# Mutating an antibody Fv against a Bacteroidota ferredoxin-type protein

The target is a 4Fe-4S ferredoxin-type domain-containing protein from Bacteroidota, possibly one domain of it. Its site comprises two helical faces and a neighboring loop, mixing aromatic and charged side chains.

Target sequence: MIKKRYILNFPPQSGDKAFTYHLVKEYDIRINILKAEVYPGKRGSLLLELQGKKENIEKGVEYIKSHKITCESLDKRIRWKEEKCIDCGNCTAVCFAGALNMDKQSWELEFDKSKCVVCELCIPACPLNLFEIDFR

Starting antibody Fv: VH: QVQLQQSGPGLVKPSQTLSLTCTVAGGSVSNLDSEWSWIRQPAGKGLEWIGRINALGIAFYNPSLKSRVTISVDTSKNQFSLRLSSVTAEDTAVYYCARGEIPFWEPDLGMDVWGKGTTVTVSS VL: AIRMTQSPSSLSASVGDRVTITCQASQDINNELNWYQQKPGKAPKLLIYVADNLETGVPSRFSGSGFGTDFTFTISSLQPEDIATYYCQQSYSRYDTFGQGTKLEIK

Structure prediction before any mutation:
Amino acid sequence: MIKKRYILNFPPQSGDKAFTYHLVKEYDIRINILKAEVYPGKRGSLLLELQGKKENIEKGVEYIKSHKITCESLDKRIRWKEEKCIDCGNCTAVCFAGALNMDKQSWELEFDKSKCVVCELCIPACPLNLFEIDFR
Amino acid sequence: QVQLQQSGPGLVKPSQTLSLTCTVAGGSVSNLDSEWSWIRQPAGKGLEWIGRINALGIAFYNPSLKSRVTISVDTSKNQFSLRLSSVTAEDTAVYYCARGEIPFWEPDLGMDVWGKGTTVTVSS
Amino acid sequence: AIRMTQSPSSLSASVGDRVTITCQASQDINNELNWYQQKPGKAPKLLIYVADNLETGVPSRFSGSGFGTDFTFTISSLQPEDIATYYCQQSYSRYDTFGQGTKLEIK
């Protein structure tokens, strides 16, 4: 049983939103609507929280996408304010995943987001408070 | 027009597994606005829903049969299949496959396409 | 499981008669009820979906109504070709269920 958040975008003139009914009934997914911006004749958006078995959520997302609806996951991540960085390197000492390193030629800080495990240790380690939790 | 073509043996021995296949013609088993069902009918009796599956493998089974039933889909052959294990004489019936529609914007619309049926006899 | 109970179990009527069959659900199913016709030796045929919608190609003498737990199927003027067994079926639950059937005969 997991929870995942998704932003859905609909083309203009989308009809009834019965697909949420099908997600609950056919995919065994519990839905919480966190935000909705739906207007006649315009593109709409929904922020949904889906709760269920991981496999069922993945299949439910595939179902939504089969109808030309964009469906992007919203994940917790570390944001770095690179433009204000002084390259002090304090965060590299606590980044055990190896996502934050000093370039050996330039001595500039590099952040490889693909290696980040969101442990949050860099947040208190930065003297300028340049790391924060962000949501996509 | 979608048509359903049934195949499988008409005679099965007790304790064996009944295996039936339904081939989708004029349409695709991969259509996620469709569900694929199995229904049976003993001679002179009513319809009993066995279960259904969609192209992503999500299945629901009649609770009275759930321990013995598996429904599967083979998108490469455009087919869906029924397996019923440990059969007895009580499983003797006509077996139907059917398509149900679940349109993205509407509730379920019933089973609008049926196979012709396969008479299955469970006998020594 | 949602139990569907049809009444009557069998019925005999004359050509031209108005025929009414009822279907009762063991719980509220909104309007998610379908009606099927099964002629002897044939597969069932969908006649009415979502309580009151006529399937394409079905004669207008057939109709349905109802909401909640009580549903009605009507043939306004019985024809000889309407000899069949009629079934209701709910699609509200993940687990479909059929009524026990109503056998219709013509005098």
């Amino acid at each position: 049983m997991i929870k995942k958040r998704y932003i859905l975008n609909f083309p203009p003139q989308s009809g009834d939103k019965a697909f949420t009914y099908h997600l609950v009934k056919e995919y065994d997914i519990r839905i919480n609507i966190l935000k909705a911006e739906v207007y006649p004749g315009k593109r709409g958006s929904l922020l949904l929280e889906l709760q269920g078995k991981k496999e069922n959520i993945e299949k439910g997302v595939e179902y939504i996408k089969s109808h030309k609806i964009t469906c992007e996951s919203l994940d917790k991540r570390i944001r770095w304010k690179e433009e204000k960085c002084i390259d002090c390197g304090n965060c590299t000492a606590v980044c055990f995943a190896g996502a934050l390193n000093m370039d050996k030629q330039s001595w500039e800080l590099e952040f490889d987001k693909s290696k980040c495990v969101v442990c949050e240790l860099c947040i208190p380690a930065c003297p300028l408070n340049l790391f924060e939790i962000d949501f996509r | 027009q979608v048509q359903l073509q049934q195949s499988g043996p008409g005679l099965v021995k007790p304790s064996q597994t009944l295996s039936l296949t339904c081939t989708v013609a004029g349409g695709s088993v991969s259509n996620l606005d469709s569900e694929w069902s199995w229904i049976r009918q003993p001679a002179g009796k009513g319809l009993e829903w066995i279960g259904r599956i969609n192209a992503l493998g999500i299945a629901f089974y009649n609770p009275s049969l759930k321990s013995r039933v598996t429904i599967s889909v083979d998108t490469s052959k455009n087919q869906f299949s029924l397996r019923l294990s440990s059969v007895t004489a009580e499983d003797t019936a006509v077996y139907y496959c059917a398509r149900g529609e679940i349109p993205f914007w509407e509730p379920d619309l019933g089973m609008d396409v049926w196979g012709k049926g396969t008479t299955v006899t469970v006998s020594s | 499981a949602i139990r569907m109970t049809q009444s009557p179990s069998s019925l005999s009527a004359s050509v031209g008669d108005r025929v009414t069959i009822t279907c009762q659900a063991s719980q509220d199913i909104n309007n998610e009820l379908n009606w099927y016709q099964q002629k002897p030796g044939k597969a069932p045929k969908l006649l009415i979906y979502v309580a009151d919608n006529l399937e394409t190609g079905v004669p207008s003498r057939f109709s349905g109504s109802g909401f909640g737990t009580d549903f009605t199927f009507t043939i306004s003027s019985l024809q000889p070709e309407d000899i069949a067994t009629y079934y209701c079926q709910q699609s509200y639950s993940r687990y479909d269920t059929f009524g026990q059937g109503t056998k219709l005969e013509i005098k």

All structures and binding effects here are computed predictions, not laboratory measurements. Numbering runs sequentially along each chain. Each trial mutates the template, meaning the best design so far, and is compared with it.

## Trial 1: heavy Glu35His/Trp105Asn

Heavy Glu35, in CDR-H1, lies against the like-charged target Glu26. Heavy Trp105, in CDR-H3, covers target Gly15, Asp16, Lys17, Phe19 and Ile69. The sequence containing both mutations is predicted to bind more tightly and becomes the template.

Neither new residue makes much contact, and heavy Phe104 loses a backbone hydrogen bond to target Phe19. Relief of charge repulsion may outweigh these losses, although neither mutation is tested alone.

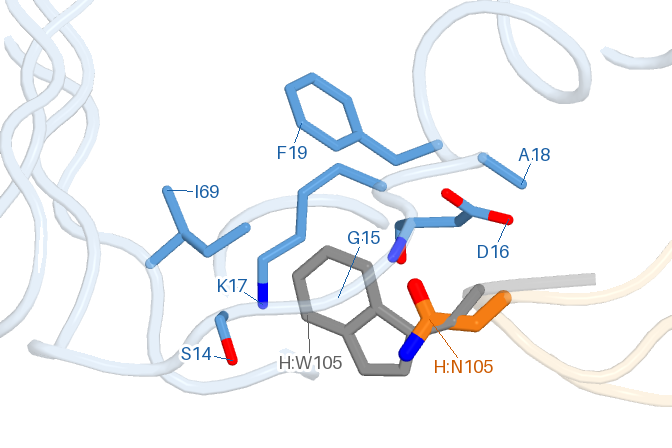
Heavy Trp105Asn near target Asp16, Lys17 and Phe19, with the old side chain gray, the new one orange and target residues blue. Here and below, any dashes link polar atoms that lie close in one sampled model; the text goes by what most predictions agree on, which may be fewer bonds.

## Trial 2: heavy Leu32Tyr/Ile58Gln

Heavy Leu32 rests on target Tyr63, while heavy Ile58, in CDR-H2, meets target Tyr27 and Lys59. For this variant, predicted affinity falls sharply.

No reliable complex emerges. A bulkier ring at 32 or a polar amide at 58 could disturb the packing against these tyrosines.

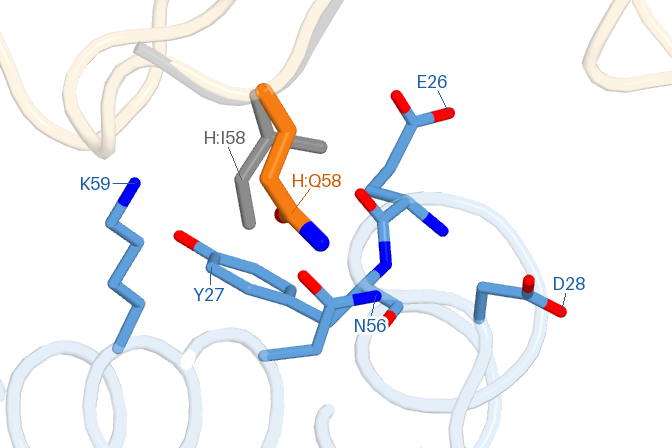
Heavy Ile58Gln overlaid on the template's pose, near target Tyr27 and Lys59.

## Trial 3: heavy Phe104Tyr and light Tyr92Pro

Heavy Phe104 sits among target Phe19, Tyr63, His67 and Ile69. Light Tyr92, in CDR-L3, only grazes target Tyr21 and Lys25. With these mutations applied, binding is expected to be greatly reduced.

The model cannot place this variant with certainty. The added hydroxyl may fit poorly in a largely nonpolar pocket, or proline may distort CDR-L3.

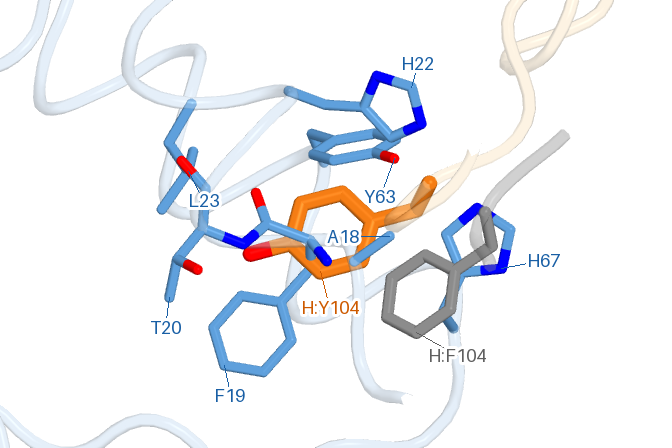
Heavy Phe104Tyr overlaid on the template's pose, near target Phe19, Tyr63 and His67.

## Trial 4: heavy Ile58Gln/Phe104Gln

Amides replace heavy Ile58, beside target Tyr27 and Lys59, and heavy Phe104, in the target's Phe19 pocket. Predicted affinity after the pair is much reduced.

The binding geometry is again unresolved. Either glutamine could be costly, since burying an amide without hydrogen-bond partners is unfavorable.

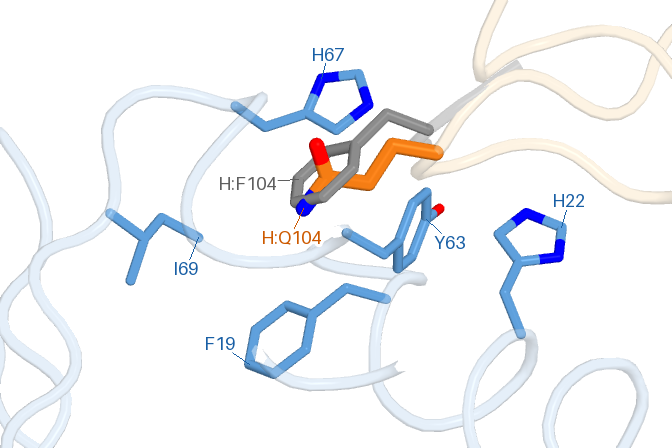
Heavy Phe104Gln overlaid on the template's pose, near target Phe19, Tyr63 and Ile69.

## Trial 5: heavy Ile102Thr/Asn105Trp/Pro107Val/Leu109Gln

All these positions lie in CDR-H3. Heavy Ile102 touches target Glu26, heavy Asn105 skims target Asp16 to Ala18, heavy Pro107 brushes target Tyr21 and His22, and heavy Leu109 has no lasting contact. The resulting sequence is predicted to bind more tightly and becomes the template.

The restored heavy Trp105 lies against target Gln13 and Phe19. Heavy Val107 and light Glu32 nestle against target Tyr21, which also gains a backbone hydrogen bond with heavy Asp108. Heavy Thr102 and Gln109 make little or no contact. Better coverage of the target's aromatics plausibly explains the joint gain.

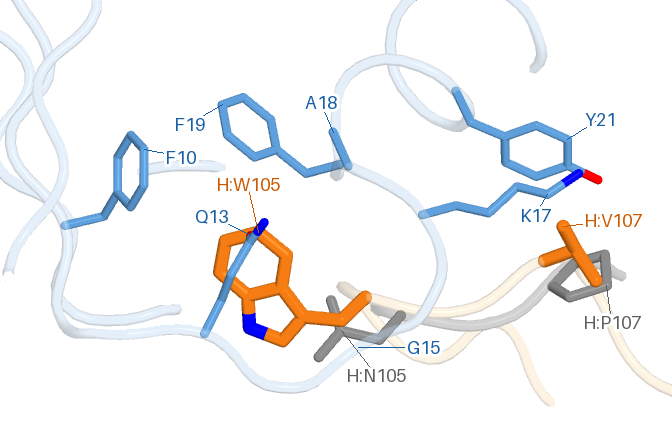
Heavy Asn105Trp/Pro107Val near target Gln13, Phe19 and Tyr21.

## Trial 6: heavy Phe60Tyr/Phe104Glu/Trp105Val and light Arg94Asp

Heavy Phe60 touches target Glu26, and heavy Phe104 and Trp105 both meet target Phe19. Light Arg94 forms a salt bridge with target Asp28 and hydrogen-bonds to the backbone of target Val24 and Lys25. For this variant, computed affinity falls steeply.

No dependable structure results. Possible causes include a charge in the nonpolar pocket, the lost tryptophan surface, and an aspartate facing target Asp28.

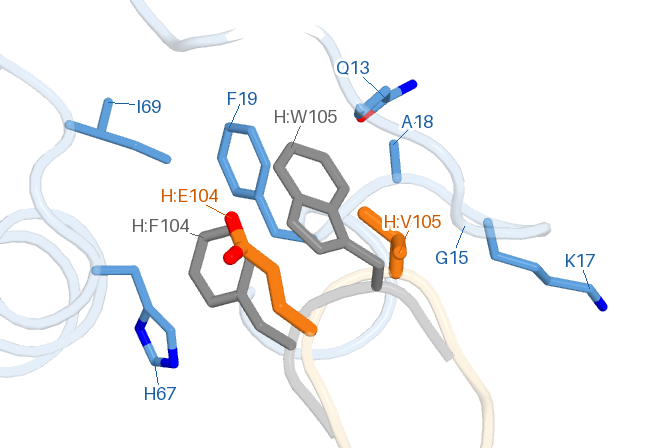
Heavy Phe104Glu/Trp105Val overlaid on the template's pose, near target Lys17, Phe19 and Ile69.

## Trial 7: heavy Phe60Tyr/Glu101Asp

Heavy Phe60, in CDR-H2, leans on target Glu26, whereas heavy Glu101 has no stable target contact. With both mutations applied, predicted binding is enhanced, and they are carried forward.

Heavy Tyr60 keeps the ring contact and adds a hydrogen bond to the backbone of target Glu26. Heavy His35 and Asn54 now hydrogen-bond to that residue too. This fuller polar network probably helps, though heavy Asp101 could contribute indirectly through loop shape.

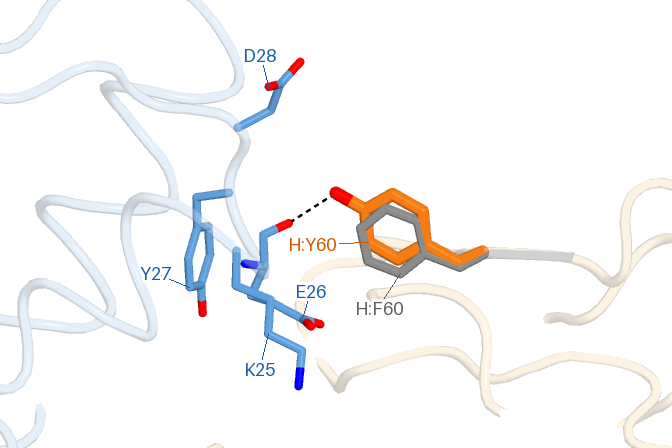
Heavy Phe60Tyr near target Glu26 and Tyr27.

## Trial 8: heavy Ile58Val/Phe104Ile

Heavy Ile58 touches target Glu26, Tyr27 and Lys59. Heavy Phe104 contacts target Phe19, Tyr63, Ile64, His67 and Ile69. Modelled affinity after these mutations is essentially unchanged, so the template stays.

Heavy Val58 gives up target Lys59. Heavy Ile104 loses the target's isoleucines but retains its Phe19, Tyr63 and His67. Both positions seem to tolerate a smaller hydrocarbon, so the pocket apparently does not require a ring.

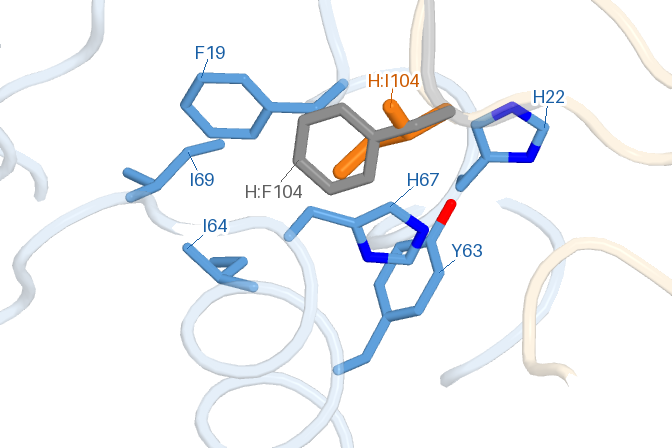
Heavy Phe104Ile near target Phe19, Tyr63 and His67.

## Trial 9: heavy Leu56Ile/Gly57Met/Val107Ala and light Arg94Tyr

Heavy Leu56 lies along target Lys59 and Glu62, and heavy Gly57 just reaches target Lys59. Heavy Val107 meets target Tyr21, and light Arg94 pairs with target Asp28. The sequence containing these mutations is predicted to bind far more loosely.

Its placement is uncertain. Tyrosine cannot reproduce the salt bridge, alanine offers less surface, and replacing glycine may strain the CDR-H2 turn. Any of these could matter.

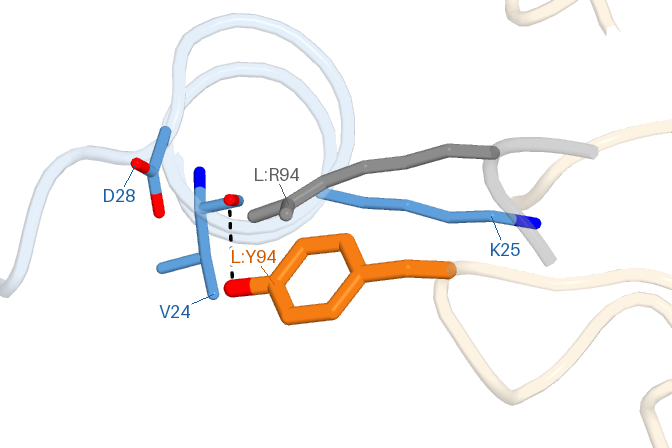
Light Arg94Tyr near target Val24, Lys25 and Asp28.

## Trial 10: heavy Leu32Gly/Asp33Thr

In CDR-H1, heavy Leu32 contacts target Tyr63 and heavy Asp33 hydrogen-bonds to target His67. For this variant, predicted affinity falls a long way.

The model settles on no convincing arrangement. Glycine removes the packing side chain and adds flexibility, while threonine may not reach the histidine. Together they probably loosen the hold on this helix.

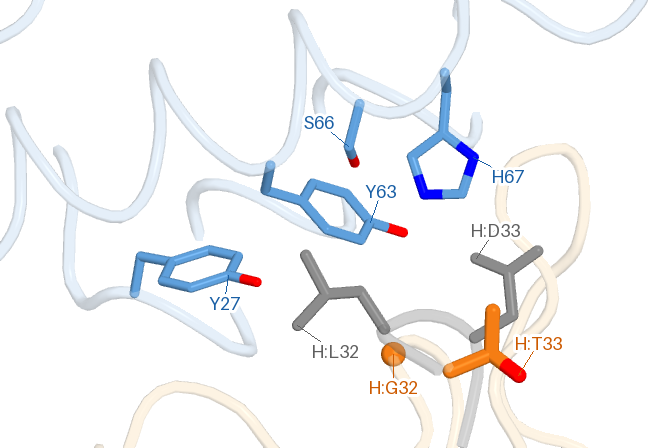
Heavy Leu32Gly/Asp33Thr near target Tyr63 and His67.

## Trial 11: heavy Asn54Phe/Ile58Val

Heavy Asn54 hydrogen-bonds to target Glu26 and Tyr27, and heavy Ile58 touches both, along with target Lys59. With the pair applied, predicted binding is reduced.

Heavy Phe54 contacts target Glu26 without hydrogen bonding, and heavy Val58 keeps only target Tyr27. Heavy His35 also lets go of target Glu26. Since valine was tolerated in trial 8, phenylalanine's disruption of the polar network is the likelier cause.

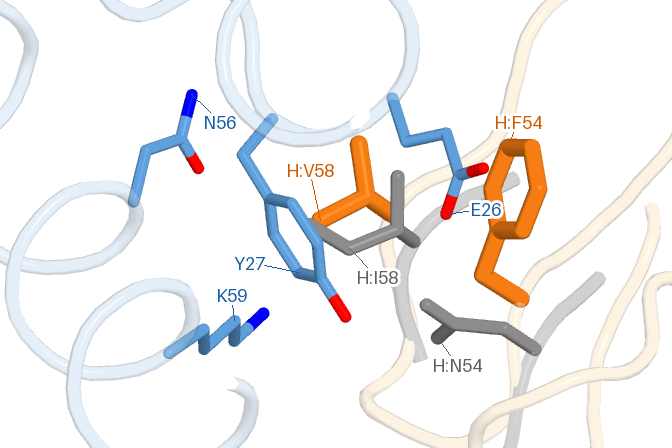
Heavy Asn54Phe/Ile58Val near target Glu26, Tyr27 and Lys59.

## Trial 12: heavy Leu56Gln/Phe104Gln

Heavy Leu56 rests on target Lys59 and Glu62, and heavy Phe104 fills the target's Phe19 pocket. Computed affinity after both mutations is greatly reduced.

Heavy Gln56 gains hydrogen bonds to target Tyr27 and Glu62. However, heavy Gln104 retains only target His67, and heavy Trp105 loses target Phe10 and Phe19. New polar bonds seem unable to repay the lost hydrophobic packing.

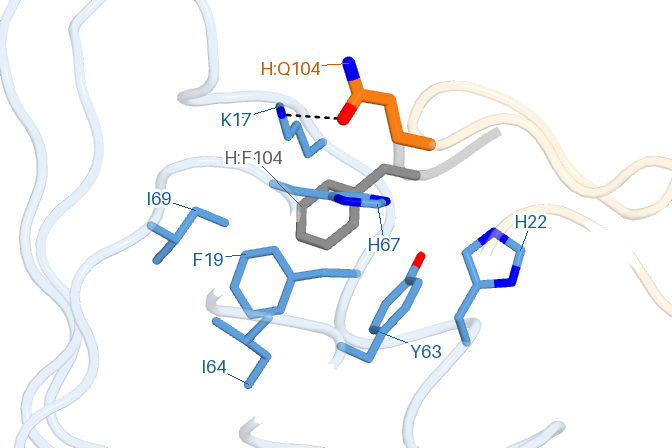
Heavy Phe104Gln near target Phe19, Tyr63 and His67.

## Trial 13: heavy Phe104Leu and light Arg94Asn

Heavy Phe104 occupies the pocket between target Phe19 and Tyr63, while light Arg94 holds target Val24, Lys25 and Asp28. The sequence containing both mutations is predicted to bind much more loosely.

No trustworthy complex is obtained. Because the pocket accepted isoleucine, suspicion falls mainly on asparagine, which lacks arginine's reach and charge.

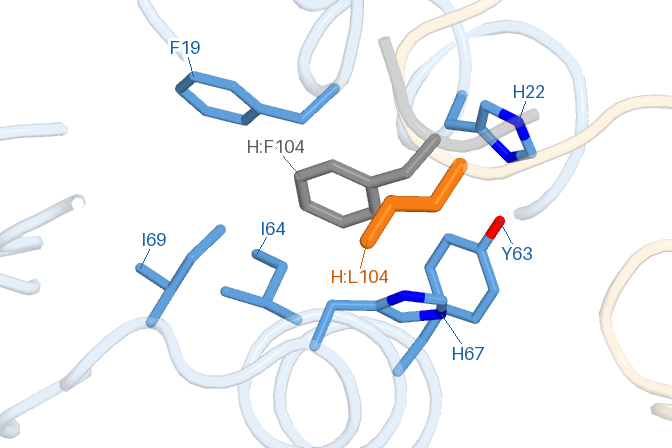
Heavy Phe104Leu near target Phe19, Tyr63 and Ile69.

## Trial 14: heavy Val107Pro/Asp108Pro

Heavy Val107 touches target Tyr21. Heavy Asp108 forms a salt bridge with target Lys25, a hydrogen bond to target His22 and a backbone hydrogen bond with target Tyr21. For the double-proline variant, modelled affinity falls.

Heavy Pro107 only brushes target His22. Heavy Pro108 sits against target Tyr21 and His22, but the polar bonds disappear. Proline has neither a charge nor a backbone NH, which probably explains part of the loss.

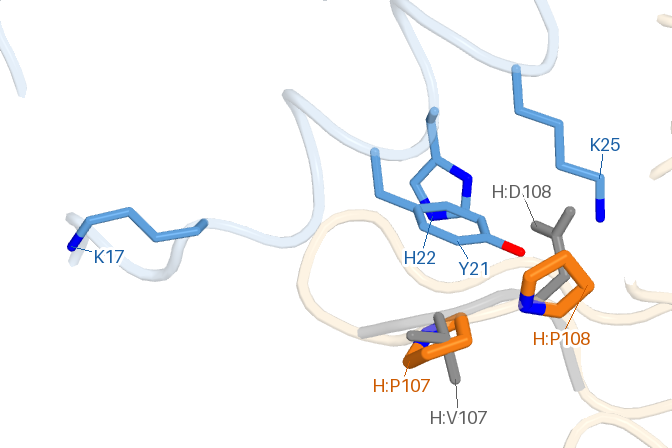
Heavy Val107Pro/Asp108Pro near target Tyr21, His22 and Lys25.

## Trial 15: heavy Asn54Asp/Val107Ala

Heavy Asn54 bonds to target Glu26 and Tyr27, and heavy Val107 leans on target Tyr21. With these mutations applied, binding is expected to be severely reduced.

The pose is undetermined. Aspartate would replace a hydrogen-bond donor with a negative charge beside target Glu26, and alanine may compound this by covering less of target Tyr21.

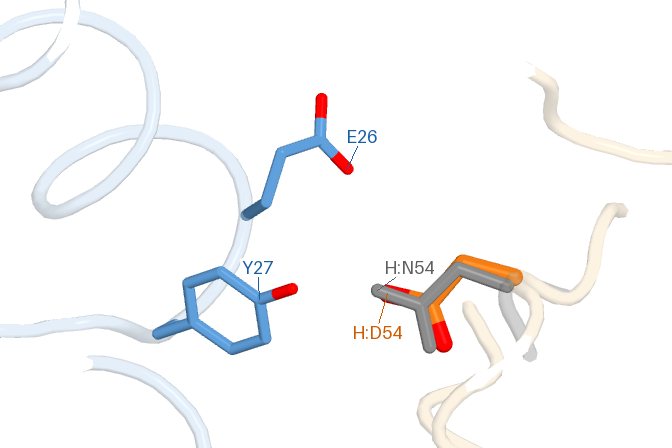
Heavy Asn54Asp near target Glu26 and Tyr27.

## Trial 16: heavy Asn31Asp/Phe104Leu

Heavy Asn31, in CDR-H1, has no persistent target contact. Heavy Phe104 reaches target Phe19, Tyr63, Ile64, His67 and Ile69. Predicted affinity after the pair is improved, and this becomes the template.

Heavy Leu104 keeps target Phe19, Tyr63 and His67 and adds a backbone hydrogen bond to target His22. Heavy Trp105 loses target Ile69 but gains target Ala18 and a backbone bond with target Asp16. Leucine may let CDR-H3 settle against the target loop, although an indirect effect of heavy Asp31 cannot be excluded. The result further implicates light Arg94Asn in trial 13.

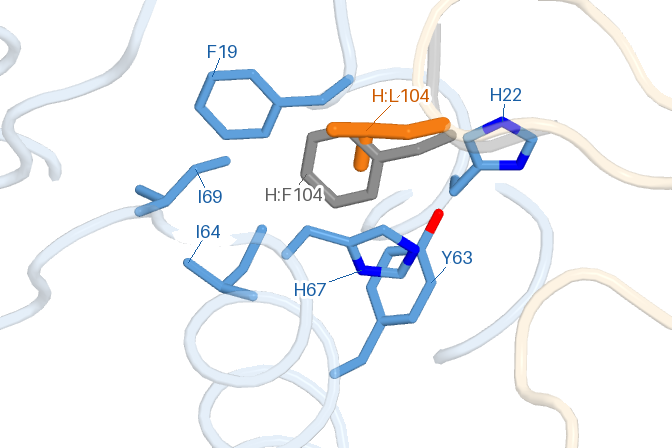
Heavy Phe104Leu near target Phe19, His22 and Tyr63.

## Trial 17: heavy Leu56Tyr/Thr102His/Pro103His and light Arg94Asn

Heavy Leu56 contacts target Tyr27, Lys59 and Glu62. Heavy Thr102 and the backbone of heavy Pro103 hydrogen-bond to target His22, and light Arg94 pairs with target Asp28. The sequence containing these mutations is predicted to bind far more loosely.

The model finds no credible docking. Losing the arginine is again a plausible cause, and the new rings could also crowd the interface.

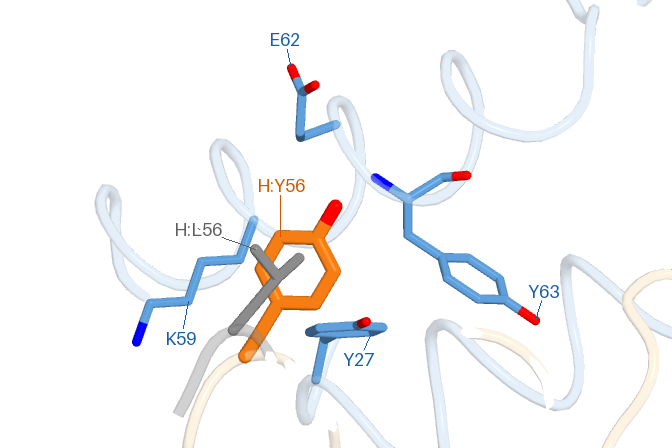
Heavy Leu56Tyr near target Tyr27, Lys59 and Glu62.

## The final design

The best design overall comes from trial 16 and carries heavy Asn31Asp/Glu35His/Phe60Tyr/Glu101Asp/Ile102Thr/Phe104Leu/Pro107Val/Leu109Gln, with the light chain unchanged. It is predicted to bind far better than the starting Fv, with moderate confidence in the modelled interface.

Final sequence: VH: QVQLQQSGPGLVKPSQTLSLTCTVAGGSVSDLDSHWSWIRQPAGKGLEWIGRINALGIAYYNPSLKSRVTISVDTSKNQFSLRLSSVTAEDTAVYYCARGDTPLWEVDQGMDVWGKGTTVTVSS VL: AIRMTQSPSSLSASVGDRVTITCQASQDINNELNWYQQKPGKAPKLLIYVADNLETGVPSRFSGSGFGTDFTFTISSLQPEDIATYYCQQSYSRYDTFGQGTKLEIK

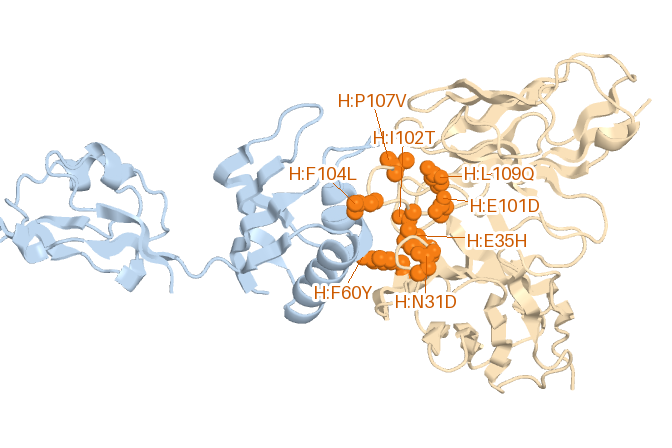
The whole final complex, with the target pale blue, the binder pale orange and side chains that differ from the start as orange spheres.

## What the target wants from a binder

The predictions favor a hydrophobic residue at heavy 104, between target Phe19, Tyr63 and His67. Leucine features in the best design, and phenylalanine and isoleucine also fit. Beside it, they favor heavy Trp105 along the target loop, though an early design improved without it, and heavy Val107 against target Tyr21. Heavy Leu32, Leu56 and Ile58 supply aliphatic packing on the target's helices.

Around target Glu26, they favor hydrogen-bond donors: heavy His35, Asn54 and Tyr60, with heavy Arg52 as the counter-charge. Heavy Asp108 complements target Lys25, while heavy Thr102 and Asp33 bond to target His22 and His67, respectively. Light Arg94 pairs with target Asp28, and every variant replacing it fares far worse.

Because mutations always come in groups, individual roles remain inferences. With that caveat, the predictions favor avoiding polar or charged residues at heavy 104, acids at heavy 35 and 54, an aromatic at heavy 54, proline at heavy 108, and any loss of light Arg94.